The binder in this run covered a patch where a helix of the target lies beside a beta strand, with hydrophobic side chains between the two and charged ones along the helix. The target was a secondary thiamine-phosphate synthase enzyme from Candidatus Desantisbacteria, and the binder a 118-residue nanobody. Every structure here was predicted and every binding outcome inferred from those models, with nothing measured.

Target sequence: MYSTLSVSTHKKEELVEVTDLVEKIVVEANIENGICIVYAPHTTCGLIINENADPTVCKDIISGLNKFLPHDALREFMHAEGNSPAHIKASLVGQYQVLLIENAKIVLGTWQGIFLAEFDGPRERKVLVKVIKE

Starting nanobody: QVQLQESGGGLVQAGGSLRLSCAASGTIASIDVNGWYRQAPGKERELVAGIDKNGIRLYADSVKSRFTISRDNAKNTVYLQMNSLKPEDTAVYYCAAYFRGGGTKEYWGQGTQVTVSS

Co-folded model of the target and the binder:
């Protein structure tokens, strides 16, 4: 059984933090130890764990990825929809994360948050969350 | 200190709709997560729907596509639009607010009865 988060994205590219609701799902599961899997069942967005304390980090991640692969890159890609940069960026960051559960809480470092990385927005996105008891 | 007040409960026929409201009052900081829970007689309280400050939404499988949670940040009010109601939705519905930062706290409303007749 898994829970589904509904995420509305509003920009072509952005990082949207999902940490609070993932934590709520884990707390409601009420397991002492285990693992939490978060999964974005999409081909043009992904999931990352990175800093949530300084919002400029998320802005820099998007800017940095665009220096190597702009979202409006040249049309020499073969994909008919013209969104190959989004597919590639999603593949580079990946569509899932695995987190440890200890003391009925997700184990995250002080600065860590969980983010949906949108590369082809605006869109309605799903993030699936599964909790597995140890 | 946060006070939560639910409204909008009542008696409705199966297939009907209700809209629940939860207003936060008193001294209020930014609420990180709002939730609607329900408890039917003899059953455990269950999470029905949640919404965070970014508008990310979560629904129990039993209410997905029939219920919609929304939040008016200016009024610190959360809504639960309940469509296509079934007798199985009969329960006391509770609003909850969660603050994740420093000294994590949960606040609960008094509950509002929703009764769905066949």
């Amino acid at each position: 059984m898994y829970s589904t988060l509904s995420v509305s994205t509003h920009k072509k590219e952005e990082l949207v933090e999902v940490t609070d609701l993932v934590e709520k799902i884990v707390v409601e599961a009420n397991i002492e130890n285990g693992i939490c899997i978060v999964y974005a069942p999409h081909t043009t967005c992904g999931l990352i764990i990175n800093e949530n304390a300084d919002p400029t980090v998320c802005k820099d991640i998007i800017s940095g990825l665009n220096k190597f692969l702009p979202h409006d890159a040249l049309r020499e890609f073969m994909h008919a929809e013209g969104n190959s940069p989004a597919h590639i960026k999603a593949s580079l960051v990946g569509q899932y994360q695995v987190l440890l559960i200890e003391n009925a809480k997700i184990v995250l470092g002080t600065w860590q948050g969980i983010f949906l990385a949108e590369f082809d927005g605006p869109r309605e996105r799903k993030v699936l969350v599964k909790v597995i008891k140890e | 200190q946060v006070q939560l007040q639910e409204s909008g409960g009542g008696l409705v026929q199966a297939g009907g709709s209700l809209r629940l409201s939860c207003a936060a009052s008193g001294t209020i900081a930014s609420i990180d997560v709002n939730g609607w829970y329900r408890q039917a007689p003899g059953k455990e309280r269950e999470l029905v729907a949640g919404i965070d400050k970014n508008g990310i939404r979560l629904y129990a499988d039993s209410v997905k596509s029939r219920f919609t949670i929304s939040r008016d940040n200016a009024k610190n009010t959360v809504y639960l639009q309940m469509n296509s109601l079934k007798p199985e939705d009969t329960a006391v519905y509770y609003c909850a607010a969660y603050f994740r930062g420093g000294g994590t706290k949960e606040y609960w409303g008094q509950g509002t009865q929703v009764t769905v007749s066949s």

Numbering runs sequentially along each chain, without an antibody scheme. In the starting model, the nanobody's CDR2 loop lay along the target's strand, while CDR1, CDR3 and framework residue Tyr37 met the helix. Each trial made one or two swaps in the current lead, the best nanobody up to that point.

## Trial 1: D32F

When D32F was introduced into the starting design, predicted binding held steady. In CDR1, Asp32 had sat close to another negative charge, the target's Asp20. Phenylalanine removed that pairing and rested against Asp20 instead. Meanwhile, the target's Lys24 traded a salt bridge with the binder's Glu106 for a hydrogen bond and packing with its Tyr98. Gains and losses may have cancelled, and the swap was dropped.

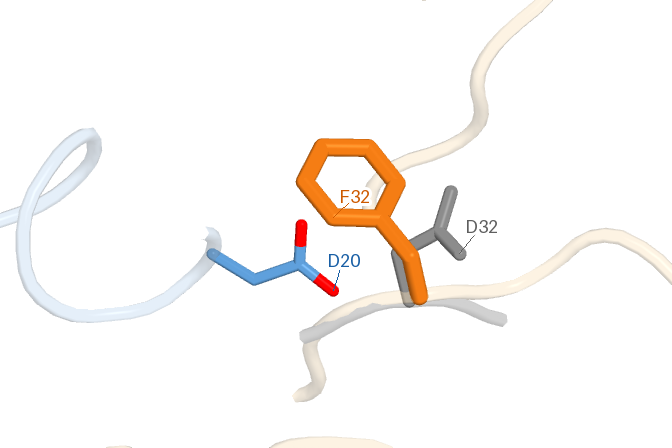
D32F beside the target's Asp20, with the old side chain in gray, the new one in orange and the target residue in blue. These views use one predicted model apiece and draw its polar contacts as dashes; only those that persist from model to model count as bonds in the text.

## Trial 2: R100Q

Modelled against the target, R100Q showed a large loss in affinity. Arg100 in CDR3 had lain against the target's Asp20 and Glu23, forming salt bridges with both. With neutral glutamine, the nanobody could not be placed reliably, suggesting that this acidic stretch of helix favored a long, positive partner.

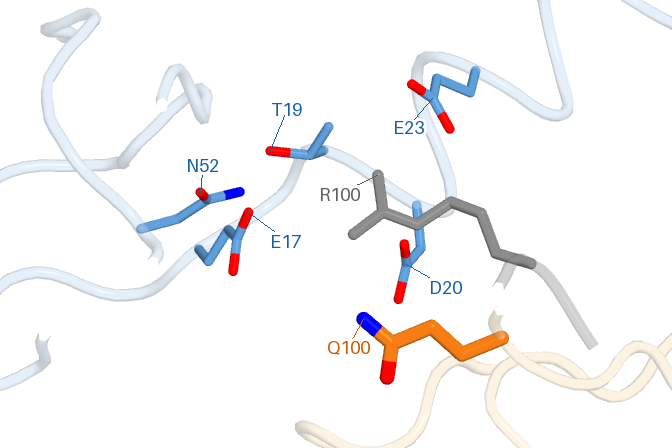
R100Q laid onto the earlier design's pose, near the target's Asp20 and Glu23.

## Trial 3: D52Y

Against the current lead, D52Y was predicted to lose heavily on binding. Asp52 in CDR2 had touched the target's Leu21, close to the like charge of Asp20. Tyrosine removed the charge, but no convincing binding arrangement emerged. Its ring may have been too bulky for the space.

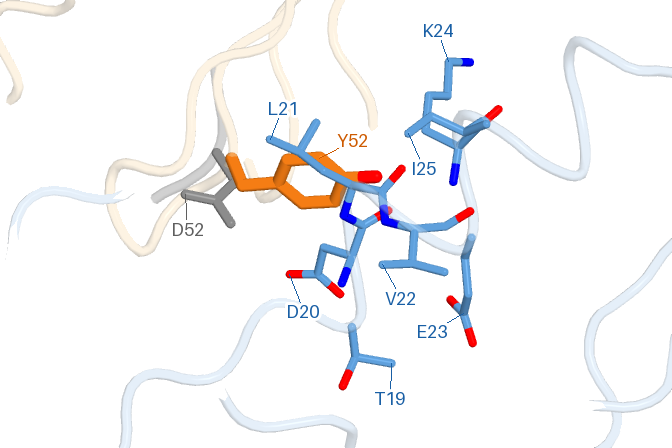
D52Y superimposed on the earlier design's pose, with the target's Asp20, Leu21 and Lys24.

## Trial 4: Y98W

The computed effect of Y98W on binding was favorable. Tyr98 in CDR3 had made no consistent contact, whereas tryptophan lay against the target's Glu23, Lys24 and Val27. Its broader ring probably suited the valine and the carbon stems of the charged residues. Although the binder's Lys53 lost a salt bridge to the target's Asp20, this variant became the current lead.

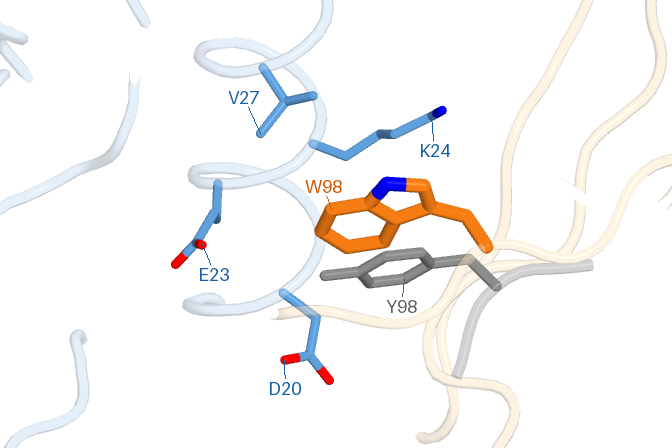
Y98W with the target's Asp20, Glu23, Lys24 and Val27.

## Trial 5: D52R

When D52R went into the current lead, predicted binding declined sharply. On paper, replacing the binder's Asp52 with arginine could turn repulsion from the target's Asp20 into attraction, yet the model found no dependable fit. As with tyrosine, size may have mattered more than charge.

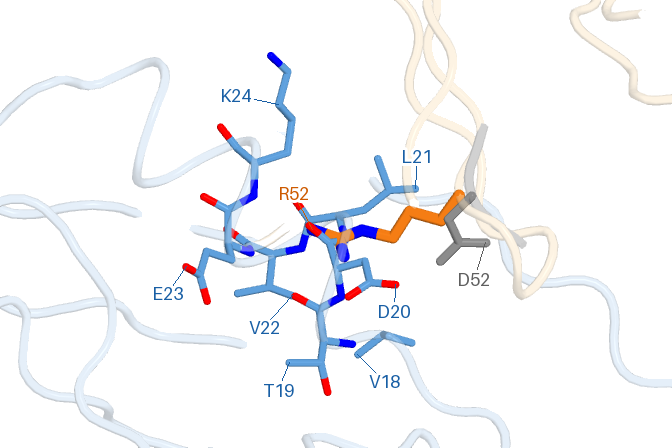
D52R laid onto the earlier design's pose, near the target's Asp20 and Leu21.

## Trial 6: I56V

The I56V variant showed a gain in predicted affinity. This CDR2 position sat among the target's Leu5, Val7, Val18 and Leu21, and valine kept the same partners with one carbon fewer. The contacts alone did not explain the gain, though the smaller side chain may have settled in more easily. The current lead now carried I56V and Y98W.

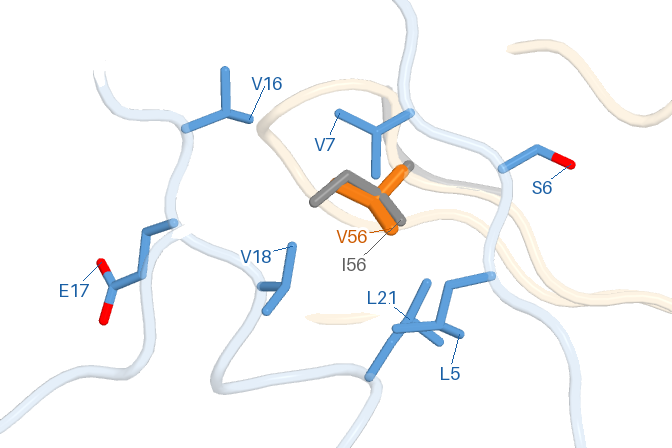
I56V among the target's Leu5, Val7, Val18 and Leu21.

## Trial 7: G50L and W98Y

Against the current lead, G50L with W98Y was predicted to tie on binding. In CDR2, Gly50 had only grazed the target's Leu21, while leucine pressed against Leu21 and Lys24. Restoring the binder's Tyr98 gave up packing on the target's Glu23 but added a hydrogen bond to Lys24. One swap may have offset the other, and neither was kept.

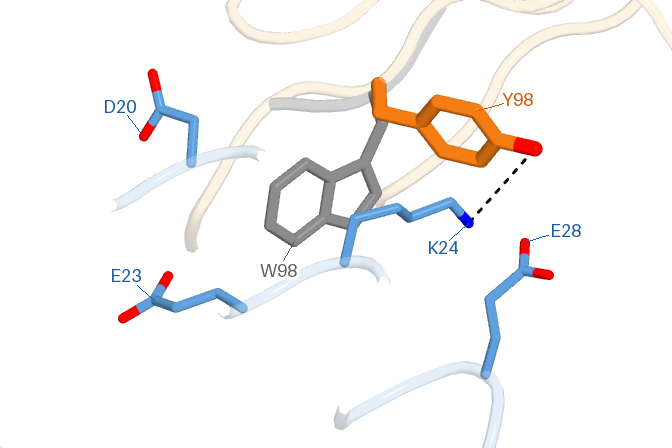
W98Y with the target's Asp20, Glu23, Lys24 and Glu28.

## Trial 8: V56L and Y59H

The modelled effect of V56L with Y59H on binding was strongly unfavorable. The binder's Leu56 lost the target's Leu5 and Leu21 and reached Val16 instead. Its CDR2 neighbor Arg57 lost its side-chain contacts with the target's Ser6, Ser8 and Glu124, while binder position 59 skimmed the target's Thr4 as before. The changes pointed toward leucine, but this pair alone could not assign blame.

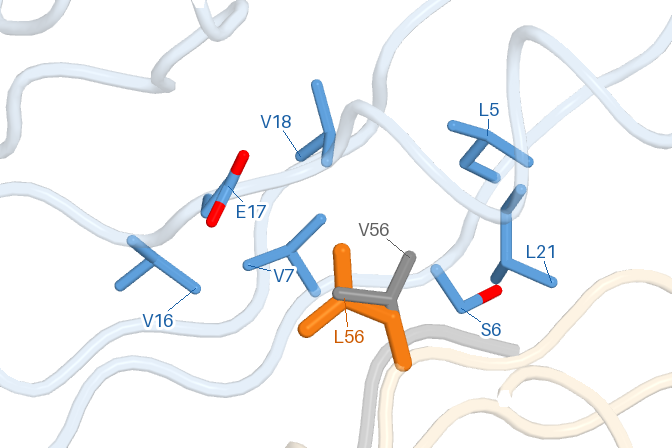
V56L with the target's Leu5, Val7, Val16, Val18 and Leu21.

## Trial 9: D52E and R100S

When D52E and R100S were introduced together, predicted binding fell steeply. In the current lead, Asp52 had rested on the target's Leu21, and Arg100 on the target's Glu23. The variant had no trustworthy placement. Lengthening the acid, removing the arginine or both could have been responsible.

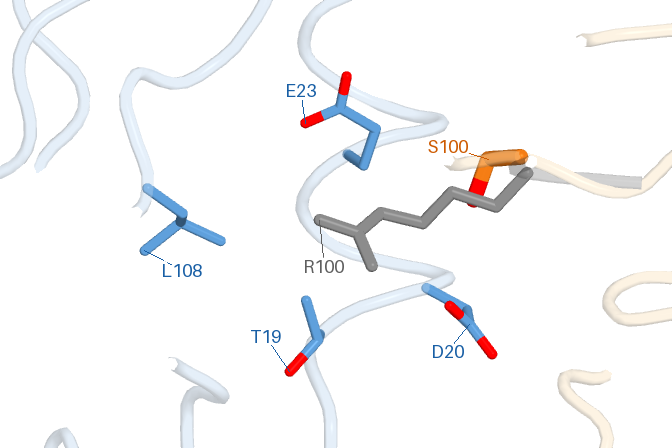
R100S superimposed on the earlier design's pose, near the target's Asp20, Glu23 and Leu108.

## Trial 10: F99V

Modelled against the target, F99V showed essentially no change in affinity. Neither side chain at this CDR3 position touched the target consistently, which probably explained the tolerance. Framework residues Tyr37 and Leu47 gained packing against the target's Glu28 without evident benefit, and the current lead stood.

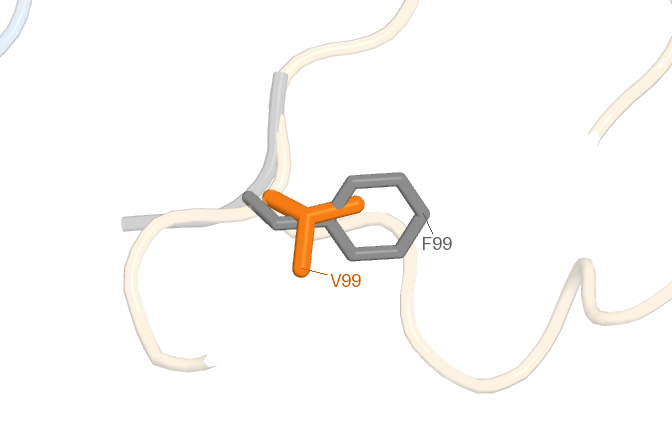
F99V, with no target residue close enough to be drawn.

## Trial 11: R57T

R57T was expected to tie with the current lead on binding. The binder's Arg57 had packed against the target's Ser6, hydrogen-bonded to Ser8 and formed a salt bridge with Glu124. Threonine retained only the backbone-to-backbone hydrogen bond with Ser6, suggesting that the side-chain contacts added little overall. The swap was not kept.

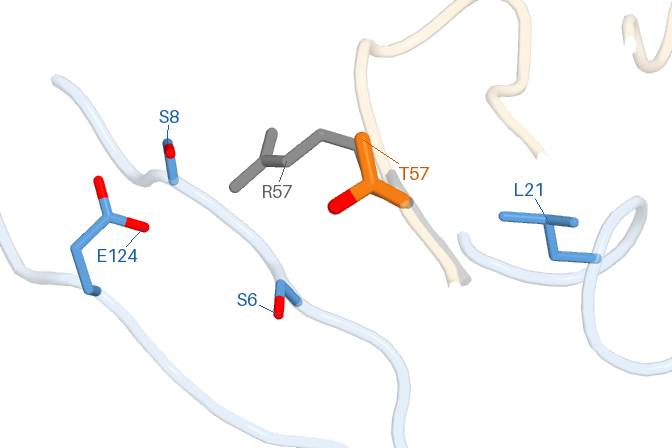
R57T with the target's Ser6, Ser8 and Glu124.

## Trial 12: L58R

The predicted effect of L58R on binding was severely unfavorable. Leu58 in CDR2 had nestled against the target's Leu5 and Ile25, and with arginine the complex could not be modelled with confidence. Pushing a charge onto that hydrophobic patch was probably costly.

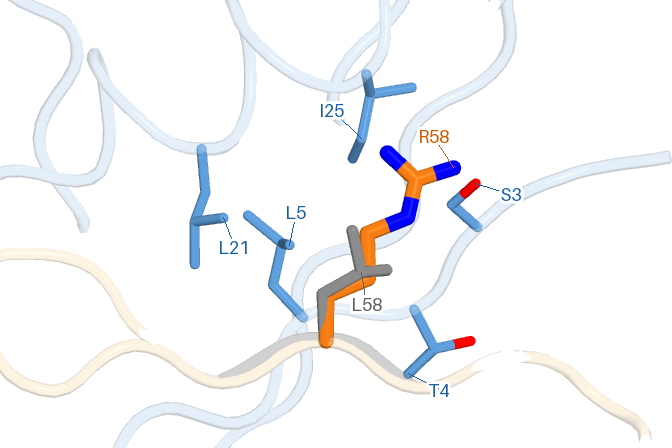
L58R laid onto the earlier design's pose, with the target's Leu5, Leu21 and Ile25.

## Trial 13: V56L

When V56L alone entered the current lead, predicted binding dropped sharply. Leucine lost contact with the target's Leu5, and the binder's Arg57 stopped packing against the target's Ser6. New framework contacts with the target's Glu28 did not compensate. V56L was therefore enough for a large loss without Y59H. Valine and isoleucine both branch right next to the backbone, so the site may have preferred that shape.

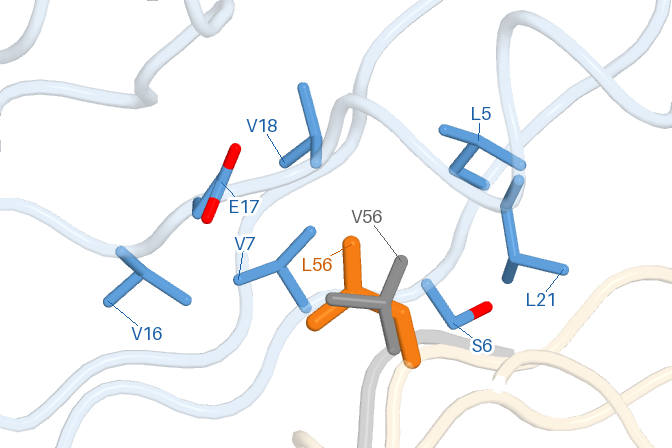
V56L among the target's Leu5, Ser6, Val7, Val18 and Leu21.

## Trial 14: K53R and L58A

The variant carrying K53R and L58A showed a loss in computed affinity. The binder's Lys53 had a salt bridge to the target's Asp20 that came and went between models, whereas arginine made no lasting contact. The binder's Ala58 touched the target's Leu21 but gave up Leu5 and Ile25. Reduced hydrophobic cover was a plausible cause, though neither swap was tested alone.

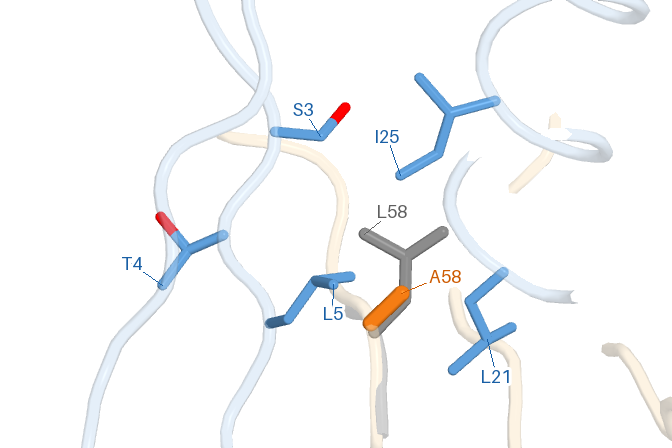
L58A with the target's Leu5, Leu21 and Ile25.

## Trial 15: R100Q

Against the current lead, R100Q was predicted to lose by a wide margin on binding. The binder's Arg100 had leaned on the target's Glu23, but glutamine merely brushed the target's Met78, outside the original site. That suggested a shifted pose, with arginine perhaps needed to hold the nanobody on the helix.

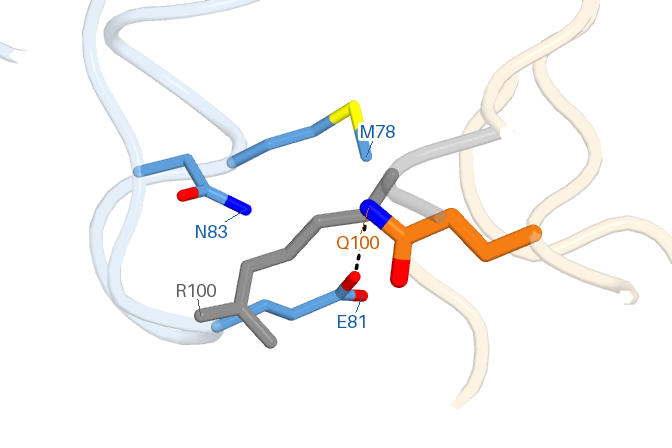
R100Q with the old binder laid onto the new pose, near the target's Met78, Glu81 and Asn83.

## Trial 16: R57Y

The computed effect of R57Y on binding was neutral. Tyrosine kept the backbone hydrogen bond and packing with the target's Ser6, lost the bond to Ser8 and replaced the Glu124 salt bridge with a hydrogen bond. Three quite different side chains had now performed alike, pointing to the backbone as this position's main contribution. The current lead kept Arg57.

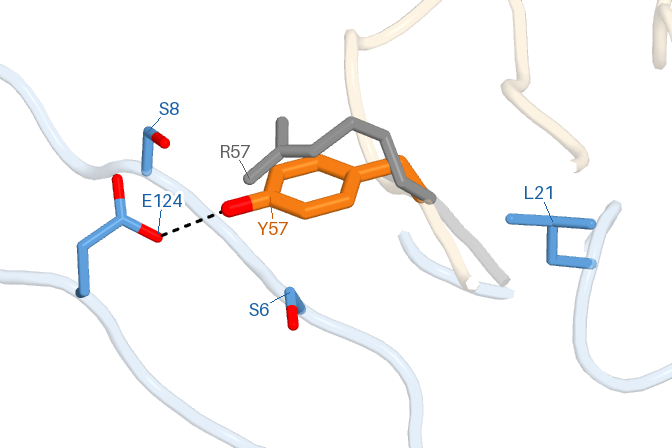
R57Y with the target's Ser6, Ser8 and Glu124.

## Trial 17: I51Y

When I51Y was introduced, predicted binding stayed level. Both isoleucine and tyrosine at this CDR2 position made only glancing contact with the target's Leu21, so the ring apparently added no useful surface. The swap was set aside.

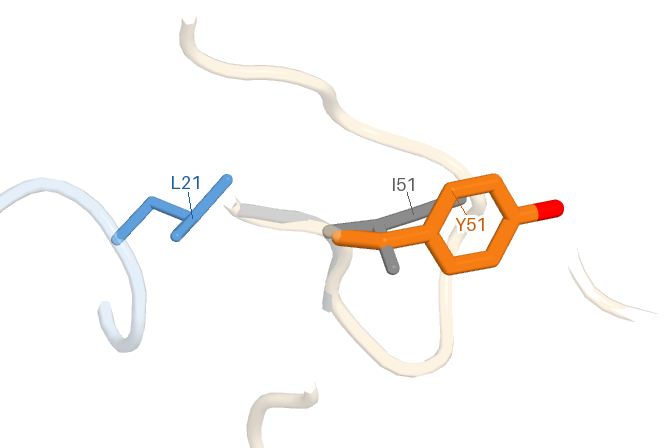
I51Y near the target's Leu21.

## Trial 18: D32S and E106Y

Modelled against the target, D32S with E106Y showed a gain in affinity. In CDR1, Ser32 sat against the target's Asp20 without aspartate's like charge. In CDR3, Glu106 had formed a salt bridge with the target's Lys24 but also lay near its negative Glu28. Tyrosine instead packed along Lys24 and hydrogen-bonded to Glu28. Both swaps plausibly replaced repulsion with useful contact, though their shares could not be separated. Both were kept.

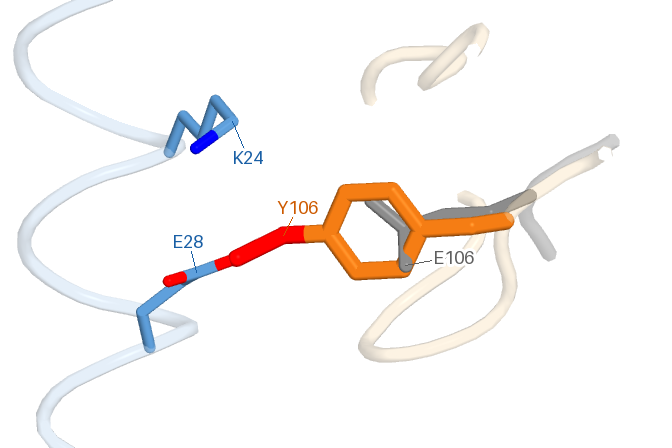
E106Y with the target's Lys24 and Glu28.

## The final design

The best design overall carried D32S, I56V, Y98W and E106Y. It was predicted to bind far better than the starting nanobody, and its interface was modelled with confidence.

Final nanobody: QVQLQESGGGLVQAGGSLRLSCAASGTIASISVNGWYRQAPGKERELVAGIDKNGVRLYADSVKSRFTISRDNAKNTVYLQMNSLKPEDTAVYYCAAWFRGGGTKYYWGQGTQVTVSS

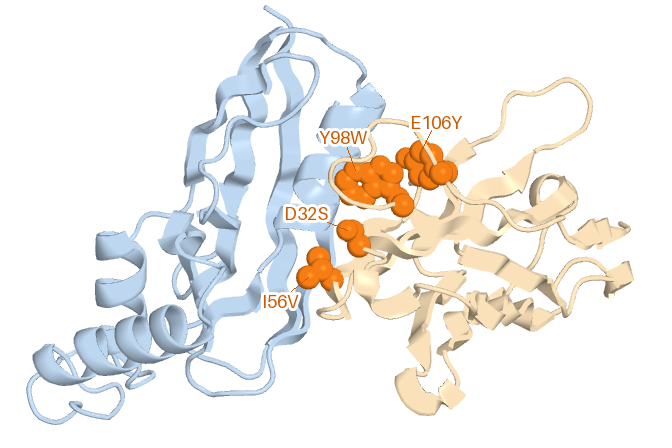
The whole final complex, with the target in pale blue, the binder in pale orange and the side chains that differ from the start as orange spheres.

## What this target wants

Between strand and helix, the predictions favored well-fitted hydrophobic side chains from CDR2. Valine did best at binder position 56, against the target's Leu5, Val7, Val18 and Leu21, while the binder's Leu58 extended the cover to the target's Ile25. Between them, position 57 held the target's Ser6 through its backbone and tolerated varied side chains.

Along the helix, the models favored the binder's Arg100 facing the target's Glu23, and a broad aromatic ring at position 98 across the target's Glu23, Lys24 and Val27. Framework Tyr37, never varied, supplied hydrogen bonds to the target's Lys24 and Glu28. As a pair, neutral Ser32 and Tyr106 on the binder were preferred to acids facing the target's Asp20 and Glu28.

The predictions argued against giving the binder leucine at 56, arginine at 58 or glutamine at 100, and more tentatively against shrinking position 58. They also warned against bulk at position 52, where the small aspartate outperformed both tyrosine and arginine despite a like charge nearby on the target.